Nanobody edits against Immunity protein 70

The target was Immunity protein 70 from Sphingobacteriaceae, possibly just one domain of it. The site was a set of loops mixing aromatic, aliphatic and charged side chains. Nothing was measured in a lab: every structure and outcome here was computed.

Target sequence: MTGLKVGPIFYGIGTGSFLHCFFSNIAYHLEGNRWGNIYPTLMNKLYKGNLPNGDINKAKKELEEIKERFKMIMPDQVIWDIENPEQRPPWGDKIAERITNLSNYFYTSDGKDLFDVLFTSFETALKVKKDVSITSL

Starting nanobody (VHH): QVQLVQSGGGLVQAGGSLRLSCAASVRVERAIFIGWYRQAPGKQRELVADIKSSGSTNYADSGKGRFTISRDNAKNTVYLQMNRLKPEDTAVYYCHAYWFSEGYGEAWGQGTQVTVSS

A model of the two together, with the target as the first chain:
């Protein structure tokens, strides 16, 4: 289980491959295959393992823009892995009608909206003045 | 391969009540949403109510105030309590759920007829 650690708090996400999938879609669709070119705080700090507390507001703004831009990307445009963009996600293409774009496409293993989990972890970290780290349990 | 097994339904006079049940073969609290659609003859299928993994509920206007959705995680079951039934509620009711992880995806129950006589 890979997730986000904020002090003693752990926010579960899923597999490392699933987390890579989420960031791959940012790089592929929004950054022209140039990892971190537009959203370096998320792509090169958080994804590299640690988002310093002083960078959280910048990462939050990046994530807000990403969510808004993902509204223009249809679910069938999702990629699994930027290194293999033709590979389809392992859960297949049977997507419920209410999943309309990439802004409402990604969910944690316990069924929570991934954007909500990320924003919640950022708000908690700002409140308690801690970093956000990627951790595997 | 997820199974949604429905029970309940049947014939009831207007003003009566019914409770629909939907038992899942996997954990219902992990569903992104689970609930009911209905389809009357010649009409489009419409959402009636659902419940999200968080426990948040959503109701269509047609049943708001009369219908209550609930979830029993220990039994992997969701319920739709339908009160003050009207002839317009006559339809086939389908349990519907969506899971993201583990390849479960979208699932539909077999459908149950609800008939409300005047």
């Amino acid at each position: 289980m890979t997730g986000l650690k904020v002090g003693p708090i752990f926010y579960g996400i899923g597999t490392g491959s699933f987390l890579h999938c989420f960031f791959s879609n940012i790089a592929y669709h929004l950054e022209g295959n140039r990892w971190g070119n537009i959203y370096p705080t998320l792509m090169n700090k958080l994804y590299k393992g640690n988002l310093p507390n002083g960078d959280i507001n910048k990462a939050k703004k990046e994530l807000e823009e990403i969510k808004e831009r993902f509204k223009m990307i249809m679910p069938d445009q999702v990629i699994w892995d930027i290194e293999n963009p033709e590979q389809r996600p392992p859960w297949g293409d049977k997507i419920a009608e209410r999943i309309t774009n990439l802004s409402n496409y990604f969910y944690t293993s316990d069924g929570k909206d991934l954007f909500d989990v990320l924003f919640t972890s950022f708000e908690t970290a700002l409140k308690v003045k801690k970093d956000v780290s990627i951790t595997s349990l | 391969q997820v199974q949604l097994v429905q029970s309940g339904g049947g014939l009831v006079q207007a003003g009566g009540s019914l409770r629909l049940s939907c038992a899942a073969s996997v954990r219902v609290e992990r569903a992104i949403f689970i609930g009911w659609y209905r389809q009357a003859p010649g009409k489009q299928r419409e959402l009636v109510a659902d419940i999200k993994s968080s426990g948040s509920t959503n109701y269509a206007d047609s049943g708001k105030g009369r219908f209550t959705i609930s979830r029993d995680n220990a039994k992997n079951t969701v319920y739709l309590q339908m009160n003050r039934l009207k002839p317009e509620d006559t339809a086939v009711y389908y349990c519907h759920a969506y899971w993201f992880s583990e390849g479960y995806g979208e699932a539909w129950g077999q459908g149950t007829q609800v008939t409300v006589s005047s």

Numbering is sequential along each chain, not by an antibody scheme. All edits were to the binder, and each step began from the parent sequence, the best design up to then.

The first step was E29D+R30T+E106R. In CDR1, Glu29 grazed target Asp110 and Arg30 grazed target Ser109 to Gly111, while Glu106 in CDR3 rested against target Ala96. The variant scored below the parent sequence and was dropped. It had no reliable placement, so contacts could not explain the loss.

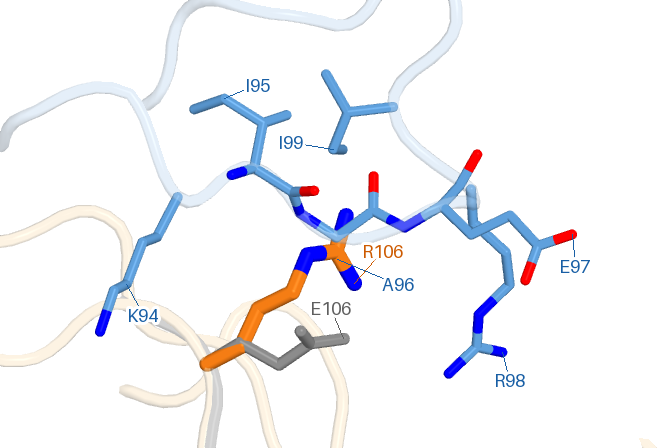
E106R overlaid on the parent pose by target Lys94 to Ile99, with the old side chain gray, the new one orange and target residues blue. In every panel, a dashed line is a polar contact in that particular model; the text counts only contacts that most of the models share.

Next came F33Q+S53F+S101H. Phe33 (CDR1) lay against target Ala96 and Arg98, Ser53 (CDR2) hydrogen-bonded to the backbone of target Gly111, and Ser101 (CDR3) brushed target Ser109. The edits were predicted to diminish binding and were discarded. The pose was uncertain, but losing the ring or the hydrogen bond may have mattered.

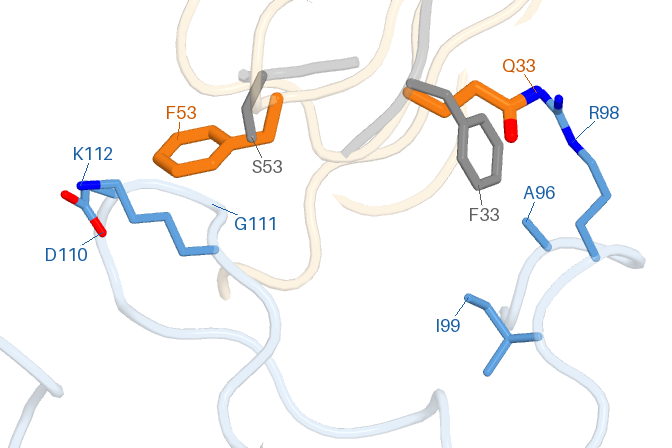
S53F+F33Q overlaid on the parent pose, near target Ala96, Arg98 and Gly111.

E29Y+R30N+F100L changed the two lightly engaged CDR1 residues and CDR3's Phe100, which sat among target Phe18, Trp91, Tyr105, Phe106 and Tyr107. The modelled interaction got stronger, and this became the parent sequence. Binder Tyr29 and Asn30 both met target Asp110, and Asn30 hydrogen-bonded to the backbone of target Ser109. The leucine retained target Trp91, Phe106 and Tyr107. Closer CDR1 contact may have helped, though no edit was isolated.

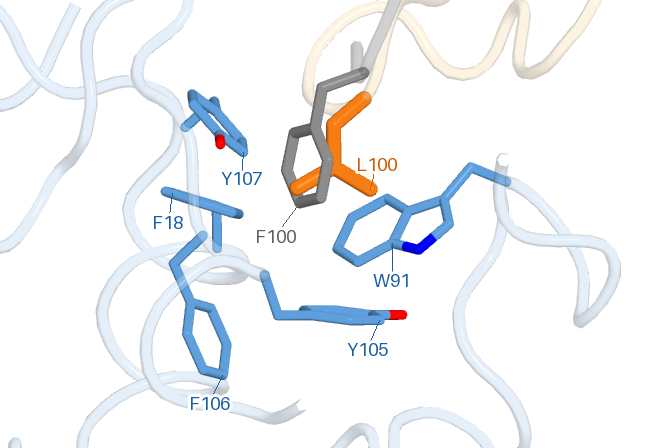
F100L among target Phe18, Trp91, Tyr105, Phe106 and Tyr107.

L100P replaced that leucine in the target's aromatic cluster. It scored far below the parent sequence and was rejected. No dependable pose emerged; proline, which restricts the backbone and lacks an amide hydrogen, probably distorted CDR3.

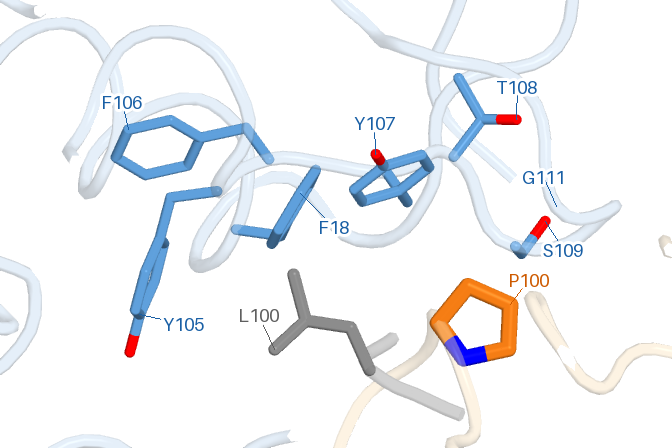
L100P near target Phe18, Tyr105, Phe106 and Tyr107.

Y98P changed the CDR3 tyrosine covering target Ile95, Ala96 and Ile99. It was predicted to destabilize the complex greatly, so the tyrosine stayed. The binder's position was unresolved, plausibly because a broad hydrophobic contact vanished and the backbone was strained.

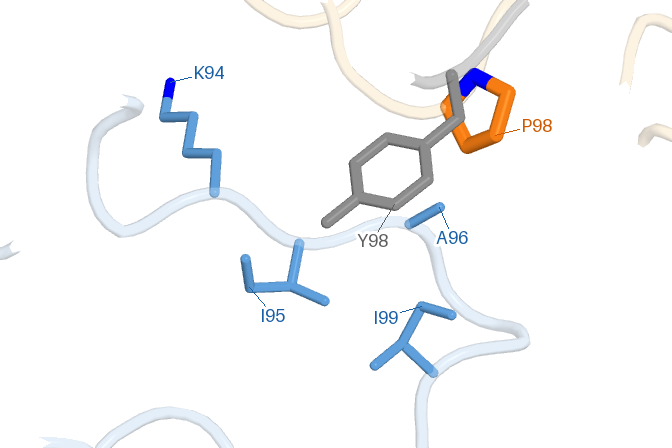
Y98P overlaid on the parent pose, beside target Ile95, Ala96 and Ile99.

N30Q+S53D+S101V altered three residues that hydrogen-bonded to target backbone: Asn30 to target Ser109, Ser53 to target Gly111, and Ser101 to target Thr108 and Ser109. The variant badly underperformed in silico and was set aside. It could not be placed reliably, perhaps because those bonds needed short, neutral, polar side chains.

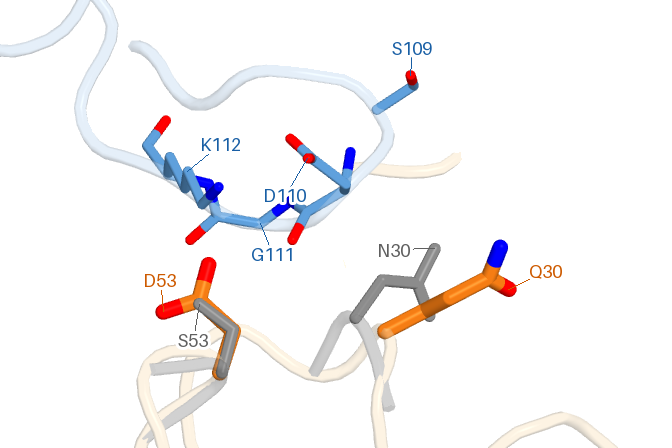
S53D+N30Q overlaid on the parent pose, along target Ser109 to Lys112.

L100Q put an amide where leucine touched target Trp91, Phe106 and Tyr107. It was predicted to boost binding greatly and was carried forward. The glutamine still lay against target Trp91 and Tyr107 and added hydrogen bonds to the backbone of target Tyr105 and Tyr107, although binder Ser101 lost its bond to target Ser109. The amide likely satisfied backbone groups within the aromatic pocket, which leucine could not do.

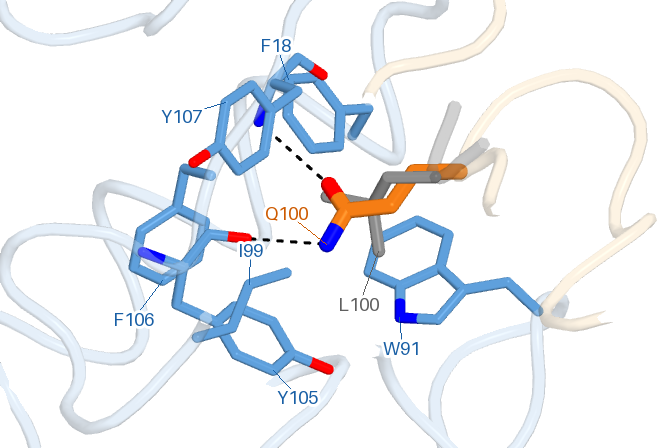
L100Q among target Trp91, Tyr105, Phe106 and Tyr107.

F33P removed the CDR1 ring spanning target Ala96, Arg98 and Ile99. The modelled interaction got much weaker, and the edit was dropped. With no trustworthy pose, lost packing and a distorted backbone were both plausible causes.

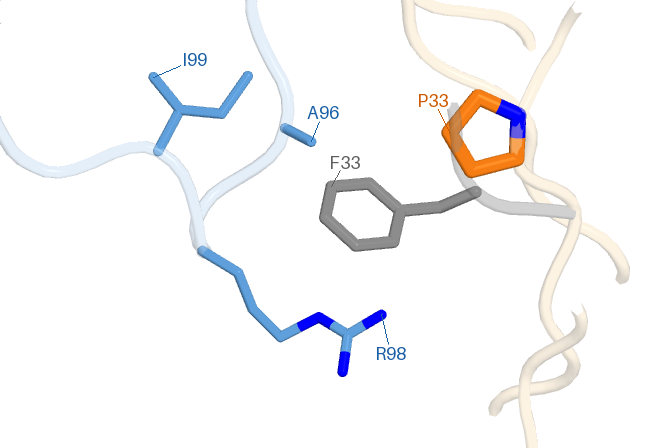
F33P overlaid on the parent pose, by target Ala96, Arg98 and Ile99.

The next step was D50E+Y98F+E106H. Asp50 in CDR2 formed a salt bridge with target Arg98, binder Tyr98 covered target Ile95, Ala96 and Ile99, and binder Glu106 skimmed target Lys94 to Ala96. The variant scored far below the parent sequence, which was retained. Its placement was uncertain; a longer acid might have misaligned the salt bridge, but any of the edits could have been responsible.

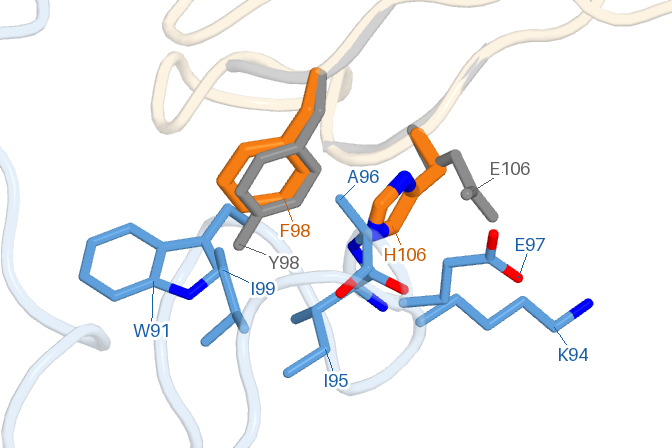
Y98F+E106H overlaid on the parent pose, near target Lys94, Ile95, Ala96 and Ile99.

Q100W exchanged the glutamine bonded to target Tyr105 and Tyr107 for tryptophan. It was predicted to diminish binding sharply and was discarded. No convincing pose remained, suggesting that the rigid double ring was too bulky for the pocket.

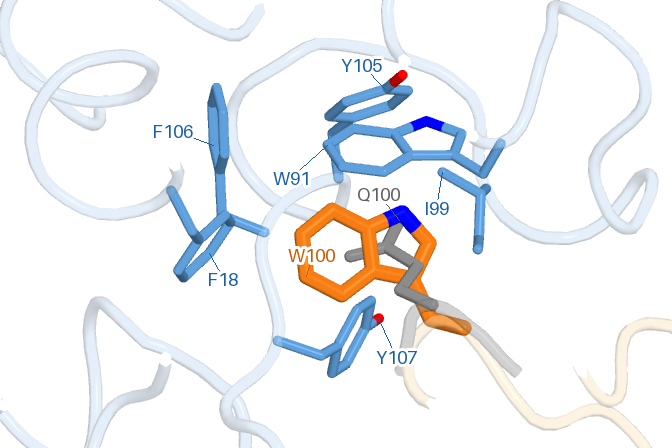
Q100W among target Phe18, Trp91, Tyr105 and Tyr107.

S53D, now alone, replaced a serine that hydrogen-bonded to the backbone of target Asp110 and Gly111. It heavily underperformed in silico and was not kept. The aspartate made neither bond and only grazed target Asp110. It lacked serine's donor hydroxyl and was probably repelled by that acidic neighbour.

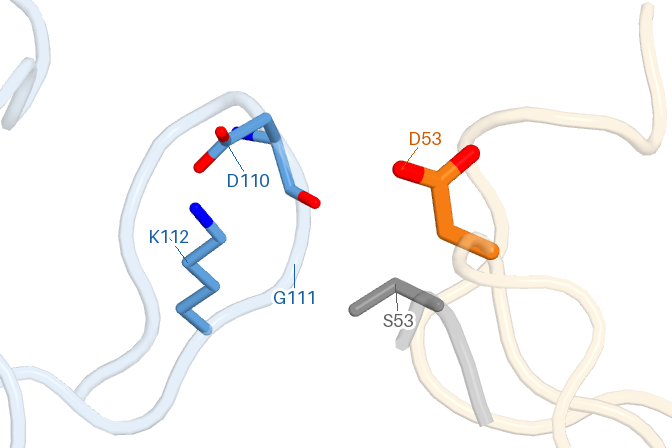
S53D beside target Asp110, Gly111 and Lys112.

N30G+I32V+Q100R followed. Asn30 had engaged target Ser109 and Asp110, Ile32 in CDR1 had touched target Tyr107, and Gln100 had bonded to target Tyr105 and Tyr107. The set was predicted to stabilize the complex and became the parent sequence. The glycine made only faint contact, the valine reached target Tyr107 and Gly111, and the arginine lay against target Trp91 and Tyr107, keeping the Tyr105 bond. Binder Leu47 gained contact with target Arg98, and binder Ser101 regained its bond to target Ser109, while binder Ser53 lost its bond to target Gly111. These mixed changes did not single out a cause.

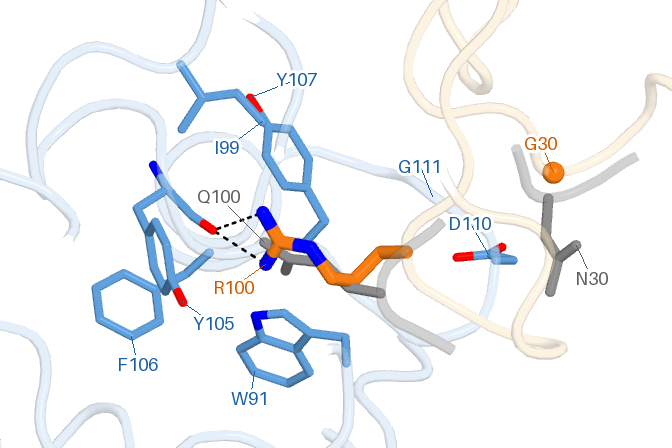
Q100R+N30G with target Trp91, Tyr105, Tyr107, Asp110 and Gly111.

S53G+S54N+R100H changed the serine bonded to target Asp110, its CDR2 neighbour grazing target Lys112, and the arginine in the aromatic pocket. The modelled interaction got weaker, so the parent sequence stood. The histidine contacted the pocket broadly and bonded to the backbone of target Tyr105 and Tyr107, but the glycine and asparagine hardly reached the target. Hydrogen bonds lost at binder positions 53 and 101 may have outweighed the gains.

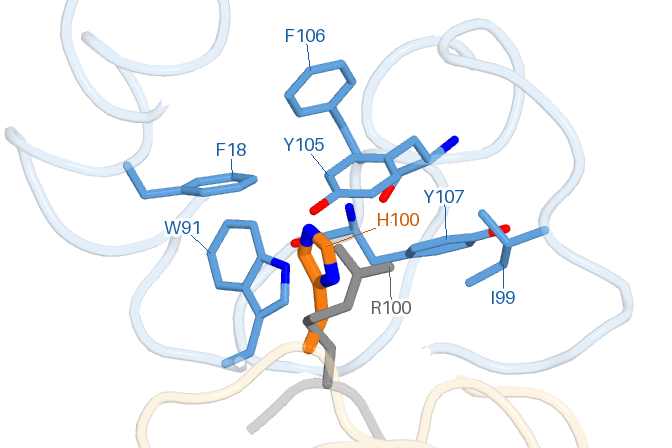
R100H among target Phe18, Trp91, Tyr105, Phe106 and Tyr107.

S54L enlarged the serine that skimmed target Lys112. It scored below the parent sequence and was dropped. The leucine pressed against that lysine, and binder Ser53 switched its backbone bond from target Asp110 to Gly111. The contacts did not clearly explain the decline.

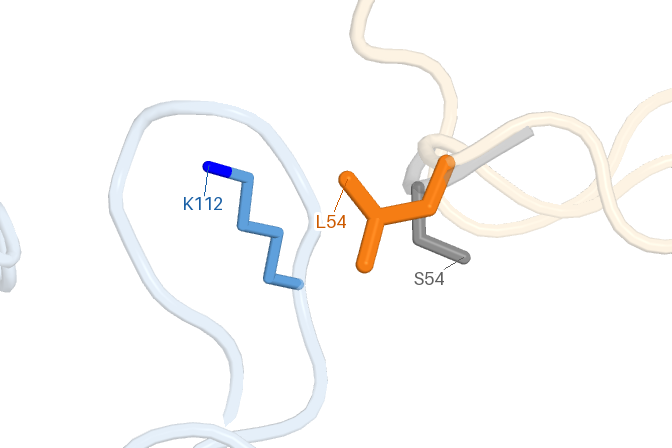
S54L beside target Lys112.

F33E+R100Q+S101Y replaced the ring over target Ala96, Arg98 and Ile99, the arginine bonded to target Tyr105, and the serine bonded to target Ser109. It was predicted to destabilize the complex severely and was rejected. No reliable pose was found. Since glutamine had served well at position 100, the other two edits were likelier causes.

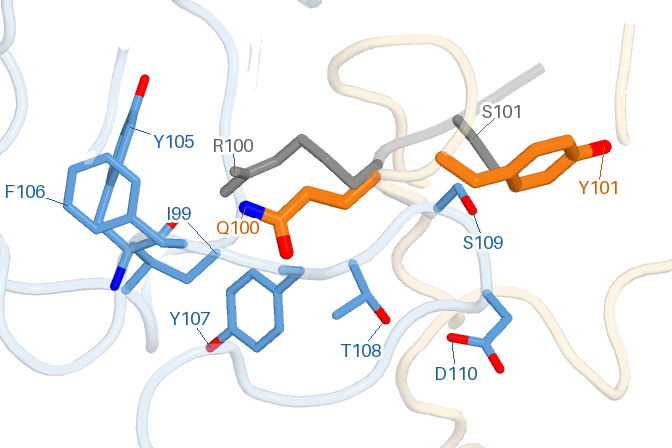
R100Q+S101Y overlaid on the parent pose, along target Tyr105 to Asp110.

F33M+S53H+Y98L swapped both rings around target Ala96 and Ile99 for nonaromatic side chains, and the serine bonded to target Asp110 for histidine. The variant greatly underperformed in silico and was discarded. Its arrangement was uncertain; hydrophobicity alone may not have replaced the flat rings, or histidine may have crowded the target loop.

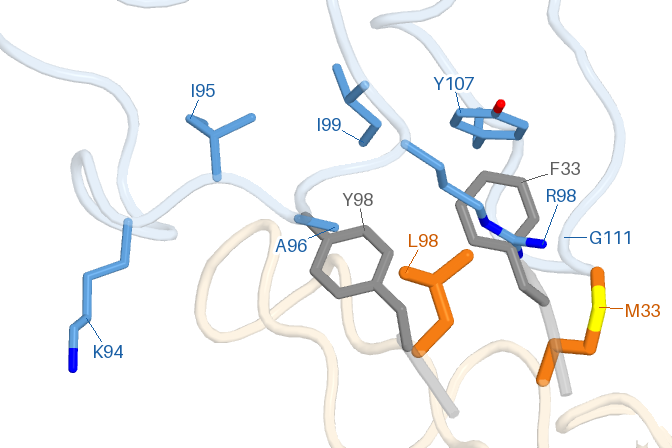
Y98L+F33M near target Ile95, Ala96, Arg98 and Ile99.

S53R put a long, positive side chain where serine met target Asp110 and Gly111. The modelled interaction got far weaker, and serine stayed. The binder had no settled pose, suggesting that size mattered more here than a complementary charge.

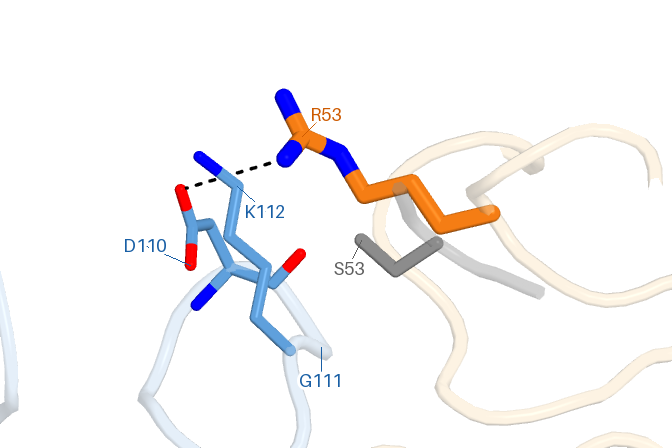
S53R overlaid on the parent pose, beside target Asp110, Gly111 and Lys112.

G30N returned asparagine to a position where glycine lightly brushed target Asp110 and Gly111. It was predicted to boost binding and was kept. The asparagine rested against target Asp110, probably supplying contact that glycine, with no side chain, could not.

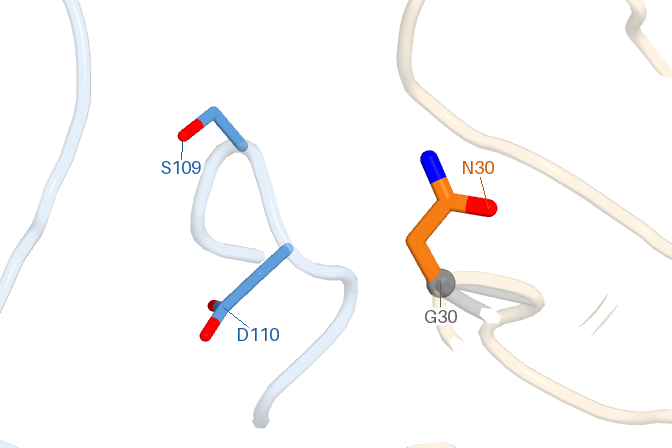
G30N beside target Ser109 and Asp110.

That step gave the best design overall, E29Y+R30N+I32V+F100R relative to the start. It scored far above the starting nanobody, with a confidently predicted interface.

Final sequence: QVQLVQSGGGLVQAGGSLRLSCAASVRVYNAVFIGWYRQAPGKQRELVADIKSSGSTNYADSGKGRFTISRDNAKNTVYLQMNRLKPEDTAVYYCHAYWRSEGYGEAWGQGTQVTVSS

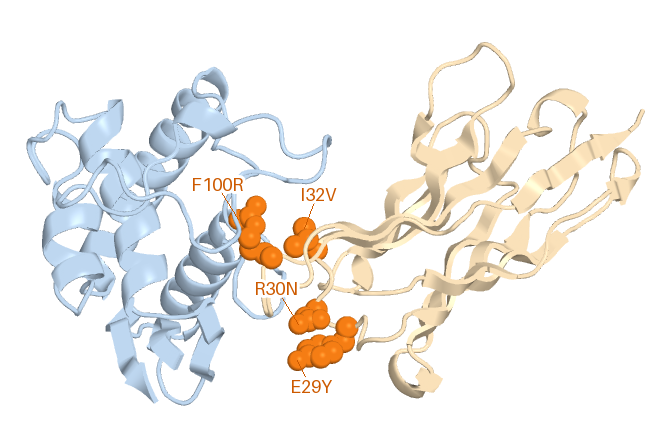
The final complex, with the target pale blue, the binder pale orange and side chains differing from the start as orange spheres.

The predictions favored a flexible, polar side chain at binder position 100, glutamine or arginine, able to lie against target Trp91 and Tyr107 while bonding to nearby backbone. They favored keeping binder Phe33 and Tyr98 over target Ala96 and Ile99, and binder Asp50 paired with target Arg98, which framework Tyr37 and Leu47 also contacted. Along target Ser109 to Gly111, they favored compact binder residues: polar Asn30, Ser53 and Ser101, and hydrophobic Val32. Positions 32, 50 and 101 were only edited in combinations, so their preferences were less certain. The predictions disfavored proline at binder positions 33, 98 and 100, tryptophan at 100, leucine at 54, and charged or bulky side chains at 53.